Shaping a minibinder for a DNA breaking-rejoining protein

The target was a DNA breaking-rejoining protein from Alphaproteobacteria, or possibly one domain of it: MTRVWTSVAIALLAAMPAFAGDLRTETVHFPARQSGTTISDSIKGYQSVAYELGAAQGQTMVVDFATSNPSAYFNVYAPGKGPGDAAMYVGAASGNRFEGTLPAAGDYTVSVYLYRSAARRDEVADYTLDIGIDR

The starting design was a 94-residue helical minibinder: DEEFEDFVRLAKEDYPDDEEAQELAKQLENAEDDREQEQAFIELAKRLLKNPEKMTPRLIQAFAQIVSTVNYDEKASDDFVDVMEDFLEVIKKR

This is the structural model for those sequences.
Amino acid sequence: MTRVWTSVAIALLAAMPAFAGDLRTETVHFPARQSGTTISDSIKGYQSVAYELGAAQGQTMVVDFATSNPSAYFNVYAPGKGPGDAAMYVGAASGNRFEGTLPAAGDYTVSVYLYRSAARRDEVADYTLDIGIDR
Amino acid sequence: DEEFEDFVRLAKEDYPDDEEAQELAKQLENAEDDREQEQAFIELAKRLLKNPEKMTPRLIQAFAQIVSTVNYDEKASDDFVDVMEDFLEVIKKR
Repeated sequence: MTRVWTSVAIALLAAMPAFAGDLRTETVHFPARQSGTTISDSIKGYQSVAYELGAAQGQTMVVDFATSNPSAYFNVYAPGKGPGDAAMYVGAASGNRFEGTLPAAGDYTVSVYLYRSAARRDEVADYTLDIGIDR
Repeated sequence: DEEFEDFVRLAKEDYPDDEEAQELAKQLENAEDDREQEQAFIELAKRLLKNPEKMTPRLIQAFAQIVSTVNYDEKASDDFVDVMEDFLEVIKKR
């Protein structure tokens, strides 16, 4: 017997490649002597992108997300977590700007995706993603 | 699992005088299989969305964690996906 919540947690491991469409993973590189960068890209349907960057405990991360599609969102995941796991920031609830002190050192992930109803309609999102790490 | 428990607890706390919400939260808490869980969640979410101004930021966060995981759950029904879209539309208007 499986509860929906238990199924949701288990399905996170199984759902990514068979269901969610095409996930790209990209490493974020800051320009020399800079602590931030701006990324511009586009996704359609079930496409999503996971942007990975390393940070130290106690640093402040800022993410500013702007998009052509109000059903496109971003999440932030702590080290060891990624799309499908519990997020440390859910842009859908808290808005298109994240600013937070990072609780652990390691590789953080910023994901961009269309919510599943919009993905099912094969919608397109153009976006910009400003990511910065401060001392 | 922790997000689910938080959602049920926070729904009860934010809607203390809504007898229907209290009963639906109990049904969700006591659900014995996936179908019961999904249906109880859908009905509770619809009830909460009738008075979205009562949602505290913590309940909104718990709701949004569920939205995030539903995006990757191939077993989620269209009704489940659709009630989460309704939630997203409601919080955008606030």

The binder's fourth and fifth helices lay against target Y113, Y115 and R116, with target R120 and R121 offering positive charge and V90 and A93 a small nonpolar patch. All structures and effects on binding were computed from a model's assessment of the interface, and none was measured. Each round made swaps in the reference, the best binder so far.

The first round tried F4Y in helix 1, where phenylalanine rested on target W5. With it in place, the binder plausibly bound about the same, by prediction. Tyrosine found no lasting contact, suggesting that this packing mattered little. The starting design remained the reference.

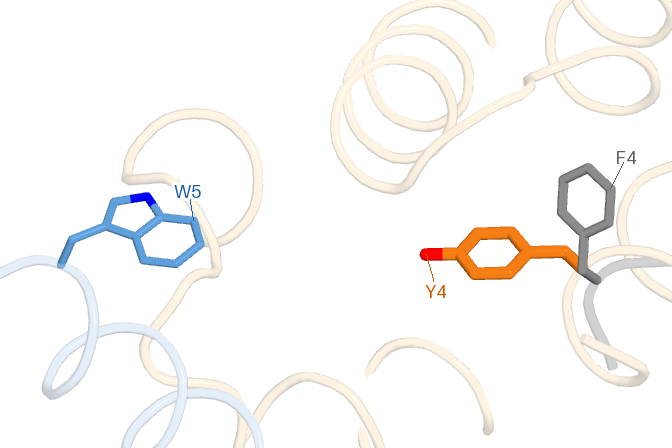
F4Y beside target W5, with the old side chain gray, the new one orange and the target blue. The close-ups each come from a single predicted structure, whose polar contacts are dashed; the text goes by what most predictions agree on, which may be fewer bonds.

L28F changed a helix 2 leucine that grazed target W5. Where this swap was made, predicted affinity was roughly preserved. The larger ring did not engage the target and was not kept.

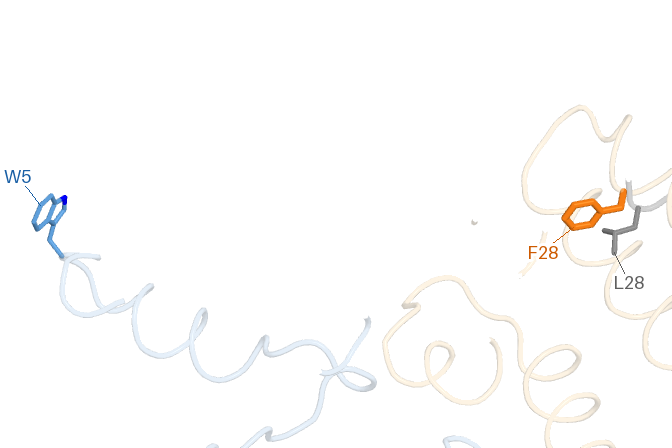
L28F with target W5.

F4W+D73V+K92G altered the phenylalanine on target W5, a loop aspartate whose backbone bonded to target R116, and a helix 5 lysine hydrogen-bonded to target P70 and Y73. This binder was expected to bind far less avidly than the reference. The pose shifted: tryptophan met target L13, valine retained the backbone bond, and glycine lost the lysine's contacts. That loss may have hurt, but the swaps were not separated, and all were dropped.

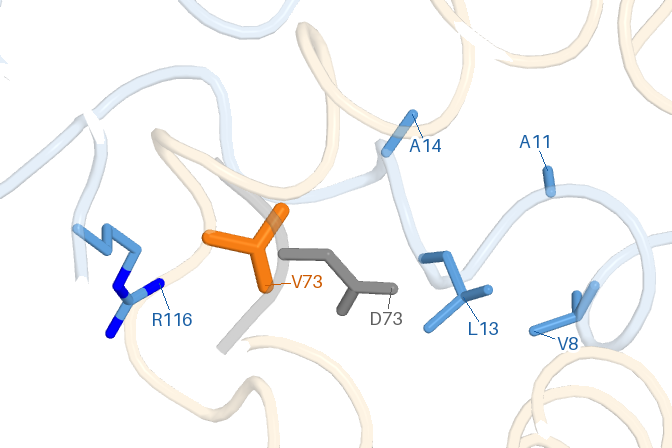
D73V with target V8, A11, L13, A14 and R116.

D34A replaced a helix 3 aspartate with no stable partner on the target. The computed affinity about equalled that of the reference. Alanine found no partner either, a likely reason for the indifference, and the reference stood.

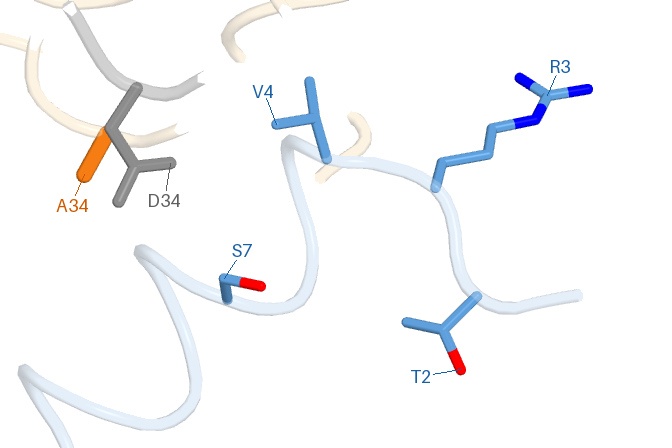
D34A with target T2, R3, V4 and S7.

Y72I exchanged a helix 4 tyrosine lying against target P83 and G84. In the model, this made for an essentially unchanged binder. Isoleucine still reached target G84, so the ring seemed dispensable, though tyrosine stayed.

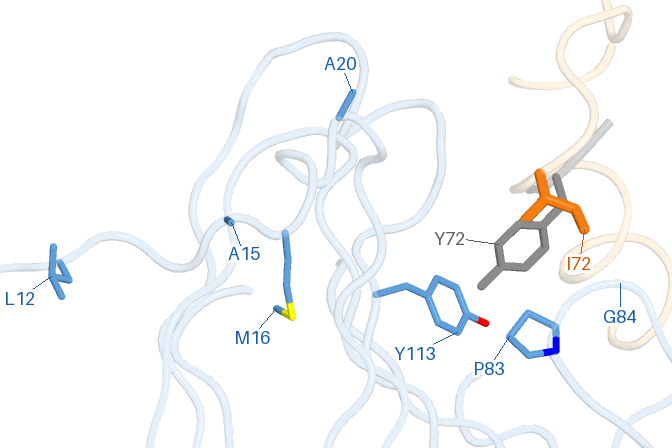
Y72I with target residues including P83, G84 and Y113.

D73N took the charge off the loop residue whose backbone bonded to target R116. The prediction was that the binder plausibly bound better. The bond persisted, and binder V70 gained packing against target R116, although some contacts elsewhere lapsed. Removing an acid near an arginine is not an obvious gain, and the contacts did not clearly explain it. D73N entered the reference.

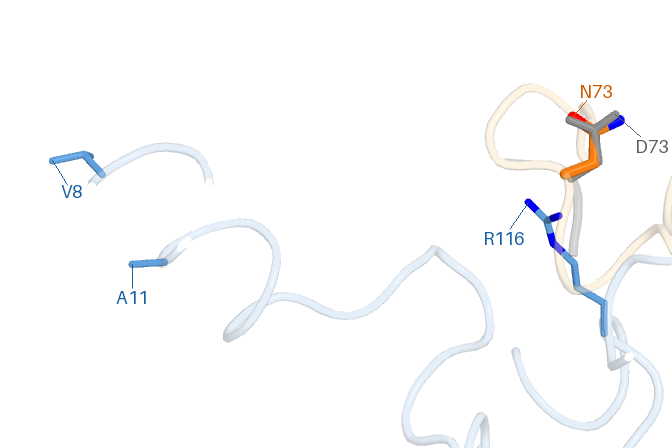
D73N with target V8, A11 and R116.

V81G removed a helix 5 side chain nestled against target Y115, R116 and S117. With this swap, predicted affinity fell steeply. Glycine kept the backbone hydrogen bond to target Y115 but lost the packing, and the pose moved. An unfilled space and a more flexible helix were likely causes, and valine was retained.

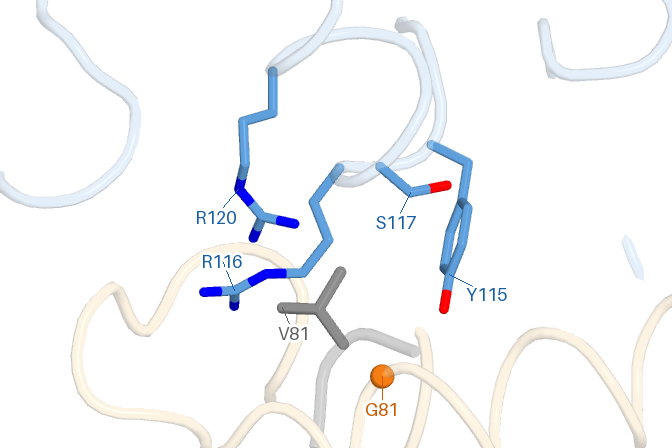
V81G with target Y115, R116, S117 and R120.

A64G+V70A+E74P changed helix 4 and the following loop. The alanine had touched target V90 and A93, the valine target Y115 and R116, and the glutamate target F19. Together the swaps made for a far better binder in the model. In a shifted pose, binder A70 packed against target W5 while keeping its backbone bond to target R116. The glycine only brushed its old partners, and the proline skimmed target L12 and M16. Binder D1, F4 and I60 gained contact with target T6, W5 and A93, respectively. Smaller side chains and a stiffer loop may have let the binder reseat, but no single swap could be credited. This design became the reference.

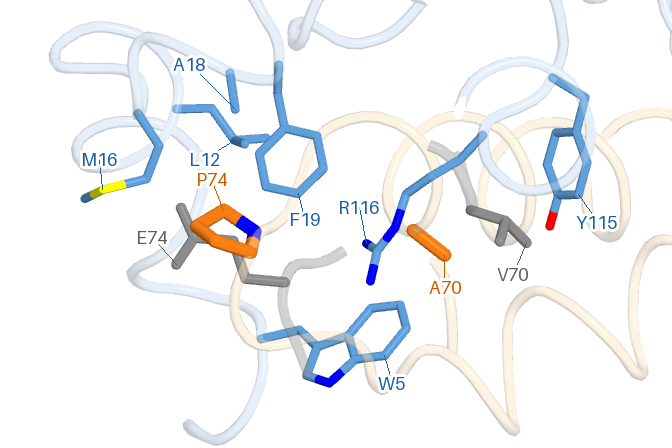
E74P and V70A with target residues including W5, L12, M16, F19 and R116.

N71L replaced a helix 4 asparagine that lay against target Y113, Y115 and R116 and hydrogen-bonded to that arginine's backbone. By prediction, the binder plausibly bound far worse. Leucine touched the same residues, but its nonpolar side chain could not form the bond, which pointed to that bond as the important feature. Asparagine stayed.

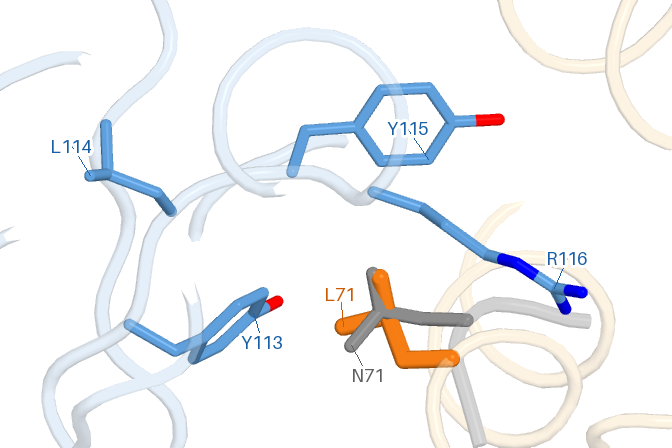
N71L with target Y113, L114, Y115 and R116.

E32L+D33Y+G64I changed two loop acids that grazed target V4, the first also target M1, and the glycine facing target V90 and A93. Here modelled affinity dropped sharply. Neither new loop residue held a contact. Isoleucine packed against target V90 and A93, but the pose shifted and binder D1, F4 and I60 lost their packing. Its bulk may have wedged the surfaces apart, though the loop swaps could also have contributed. None was kept.

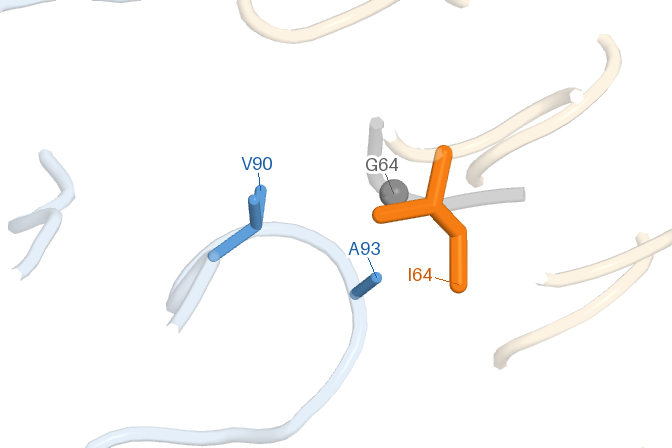
G64I with target V90 and A93.

Q37G removed a helix 3 glutamine that both hydrogen-bonded to target W5 and leaned on it. This binder was expected to bind much less avidly than the reference. Glycine scarcely reached target V4 and W5, and in the altered pose binder T69 and A70 also left the tryptophan. Glutamine probably helped hold that ring in place, and it was retained.

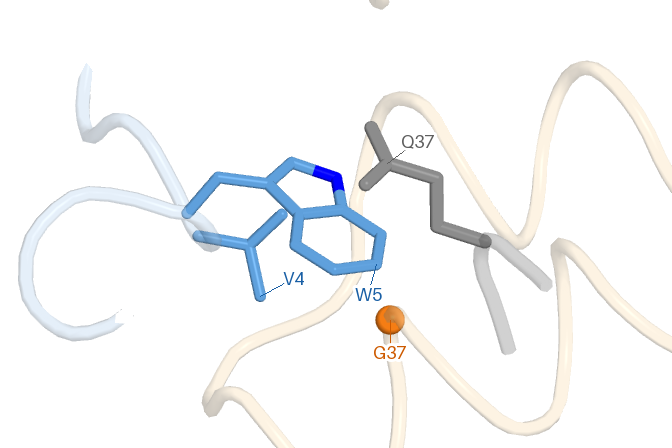
Q37G with target V4 and W5.

P74Y+S77Q+V81M enlarged the proline near target L12 and M16, a loop serine brushing target R116, and the valine on target Y115, R116 and S117. The computed affinity trailed that of the reference by a wide margin. The pose moved, with tyrosine making only glancing contacts, glutamine nothing steady, and methionine missing target S117. Methionine may have fitted poorly in valine's place, but its effect was not isolated. The reference was unchanged.

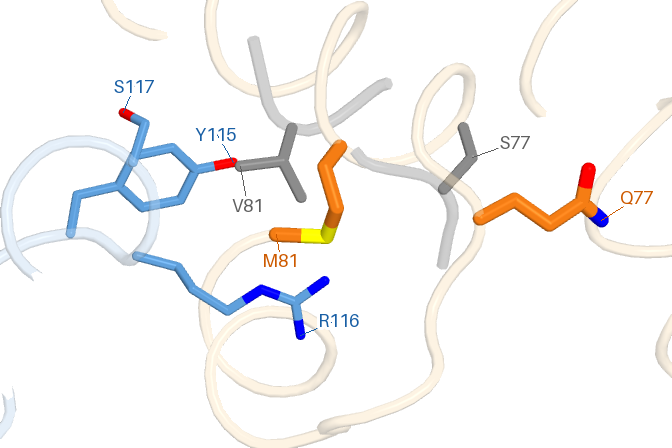
V81M and S77Q with target Y115, R116 and S117.

D1N+N71Q+Y72A altered the terminal aspartate on target T6, the asparagine bonded to the backbone of target R116, and the tyrosine on target P83 and G84. The set made for a worse predicted binder. As the pose shifted, binder N1 came away and alanine only grazed target G84. Glutamine bonded to target R116 through its own backbone but lost asparagine's side-chain contacts, perhaps because it was too long. The blame could not be divided, and all were discarded.

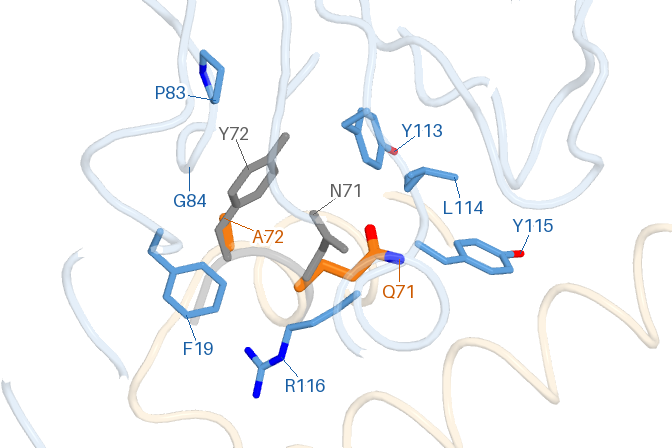
N71Q and Y72A with target residues including P83, G84, Y113, Y115 and R116.

D1T+F4Y+E85S changed the residues on target T6 and W5, plus a helix 5 glutamate that touched target Y115, hydrogen-bonded to target S117 and formed a salt bridge with target R121. In the model, the binder plausibly bound about the same. The pose shifted, threonine and tyrosine held no contacts, and serine kept only target Y115. The lost interactions therefore seemed expendable, but the reference stood.

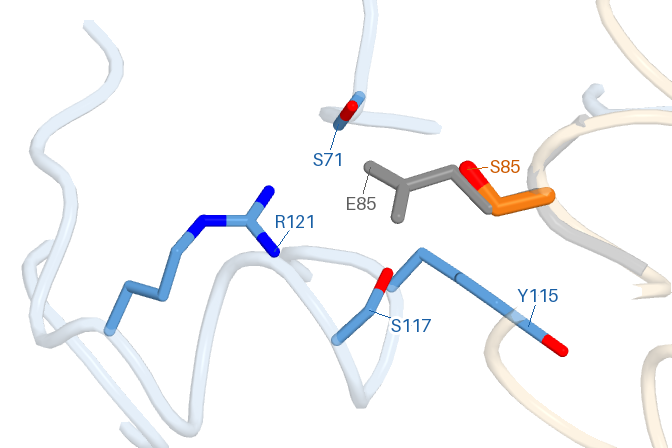
E85S with target S71, Y115, S117 and R121.

V81A trimmed the valine seated on target Y115, R116 and S117. Where this swap was made, predicted affinity fell a long way. Alanine only brushed target Y115 and lost the backbone bond. Since alanine favors helices, missing packing seemed a better explanation than flexibility for the glycine result too. Valine stayed.

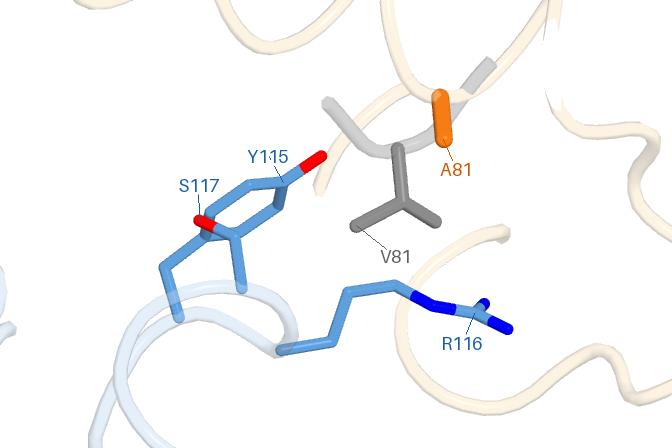
V81A with target Y115, R116 and S117.

F4V+Q65V+N71W replaced the phenylalanine on target W5, a helix 4 glutamine bonded to the backbone of target A87, and the asparagine bonded to that of target R116. This binder was expected to bind less avidly than the reference. In a shifted pose, binder V4 had no steady partner and binder V65 met target A86. Tryptophan spread onto target F19 and Y46 and bonded to the backbone of target L114, while its own backbone bonded to target R116. Broader contact apparently did not offset the combined losses, and the swaps were set aside.

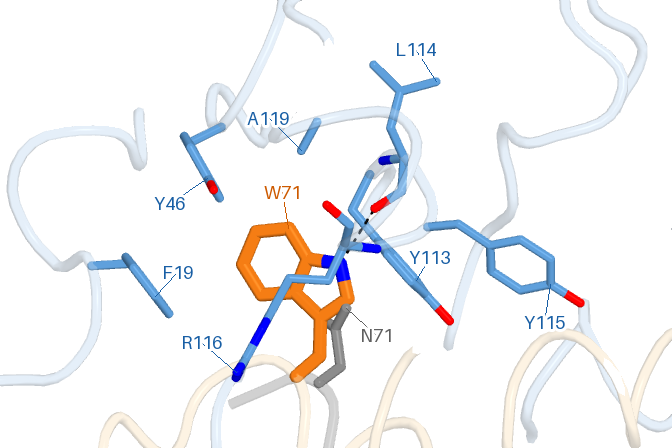
N71W with target residues including F19, Y46, L114 and R116.

The best design overall carried A64G+V70A+D73N+E74P and was predicted to bind far better than the start, with a confidently modelled interface: DEEFEDFVRLAKEDYPDDEEAQELAKQLENAEDDREQEQAFIELAKRLLKNPEKMTPRLIQAFGQIVSTANYNPKASDDFVDVMEDFLEVIKKR

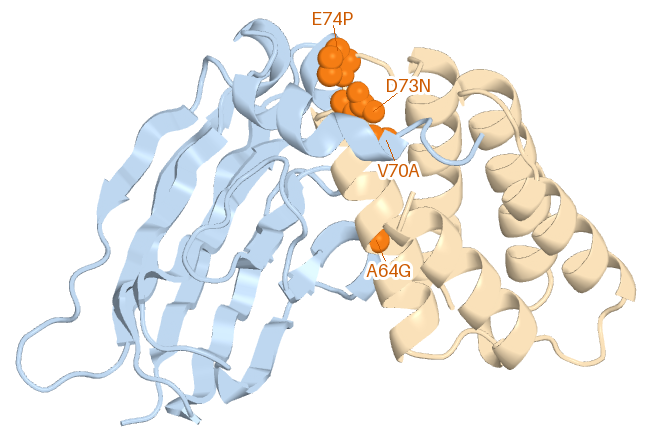
The final complex, with the target pale blue, the binder pale orange and the changed side chains as orange spheres.

The predictions favored a binder that gripped the target's Y113 to S117 stretch and surrounded its W5. Single swaps made the strongest case for three binder positions: a compact, branched valine at 81 against target Y115, R116 and S117, a short amide at 71 bonding to the backbone of target R116, and a glutamine at 37 holding target W5. Neutral asparagine was preferred to aspartate at binder position 73, and small residues at 64 and 70 with proline at 74 were favored as a group. Binder D78 and D82 paired with target R120, and binder K92 reached target P70 and Y73, though none was tested alone. Binder positions 4, 28, 72 and 85 tolerated some change.

The predictions argued against shrinking binder V81, stripping the side chain from Q37, or trading the hydrogen bond of N71 for nonpolar packing. Less certainly, since those swaps came in groups, they also disfavored extra bulk at binder positions 64, 71 and 81.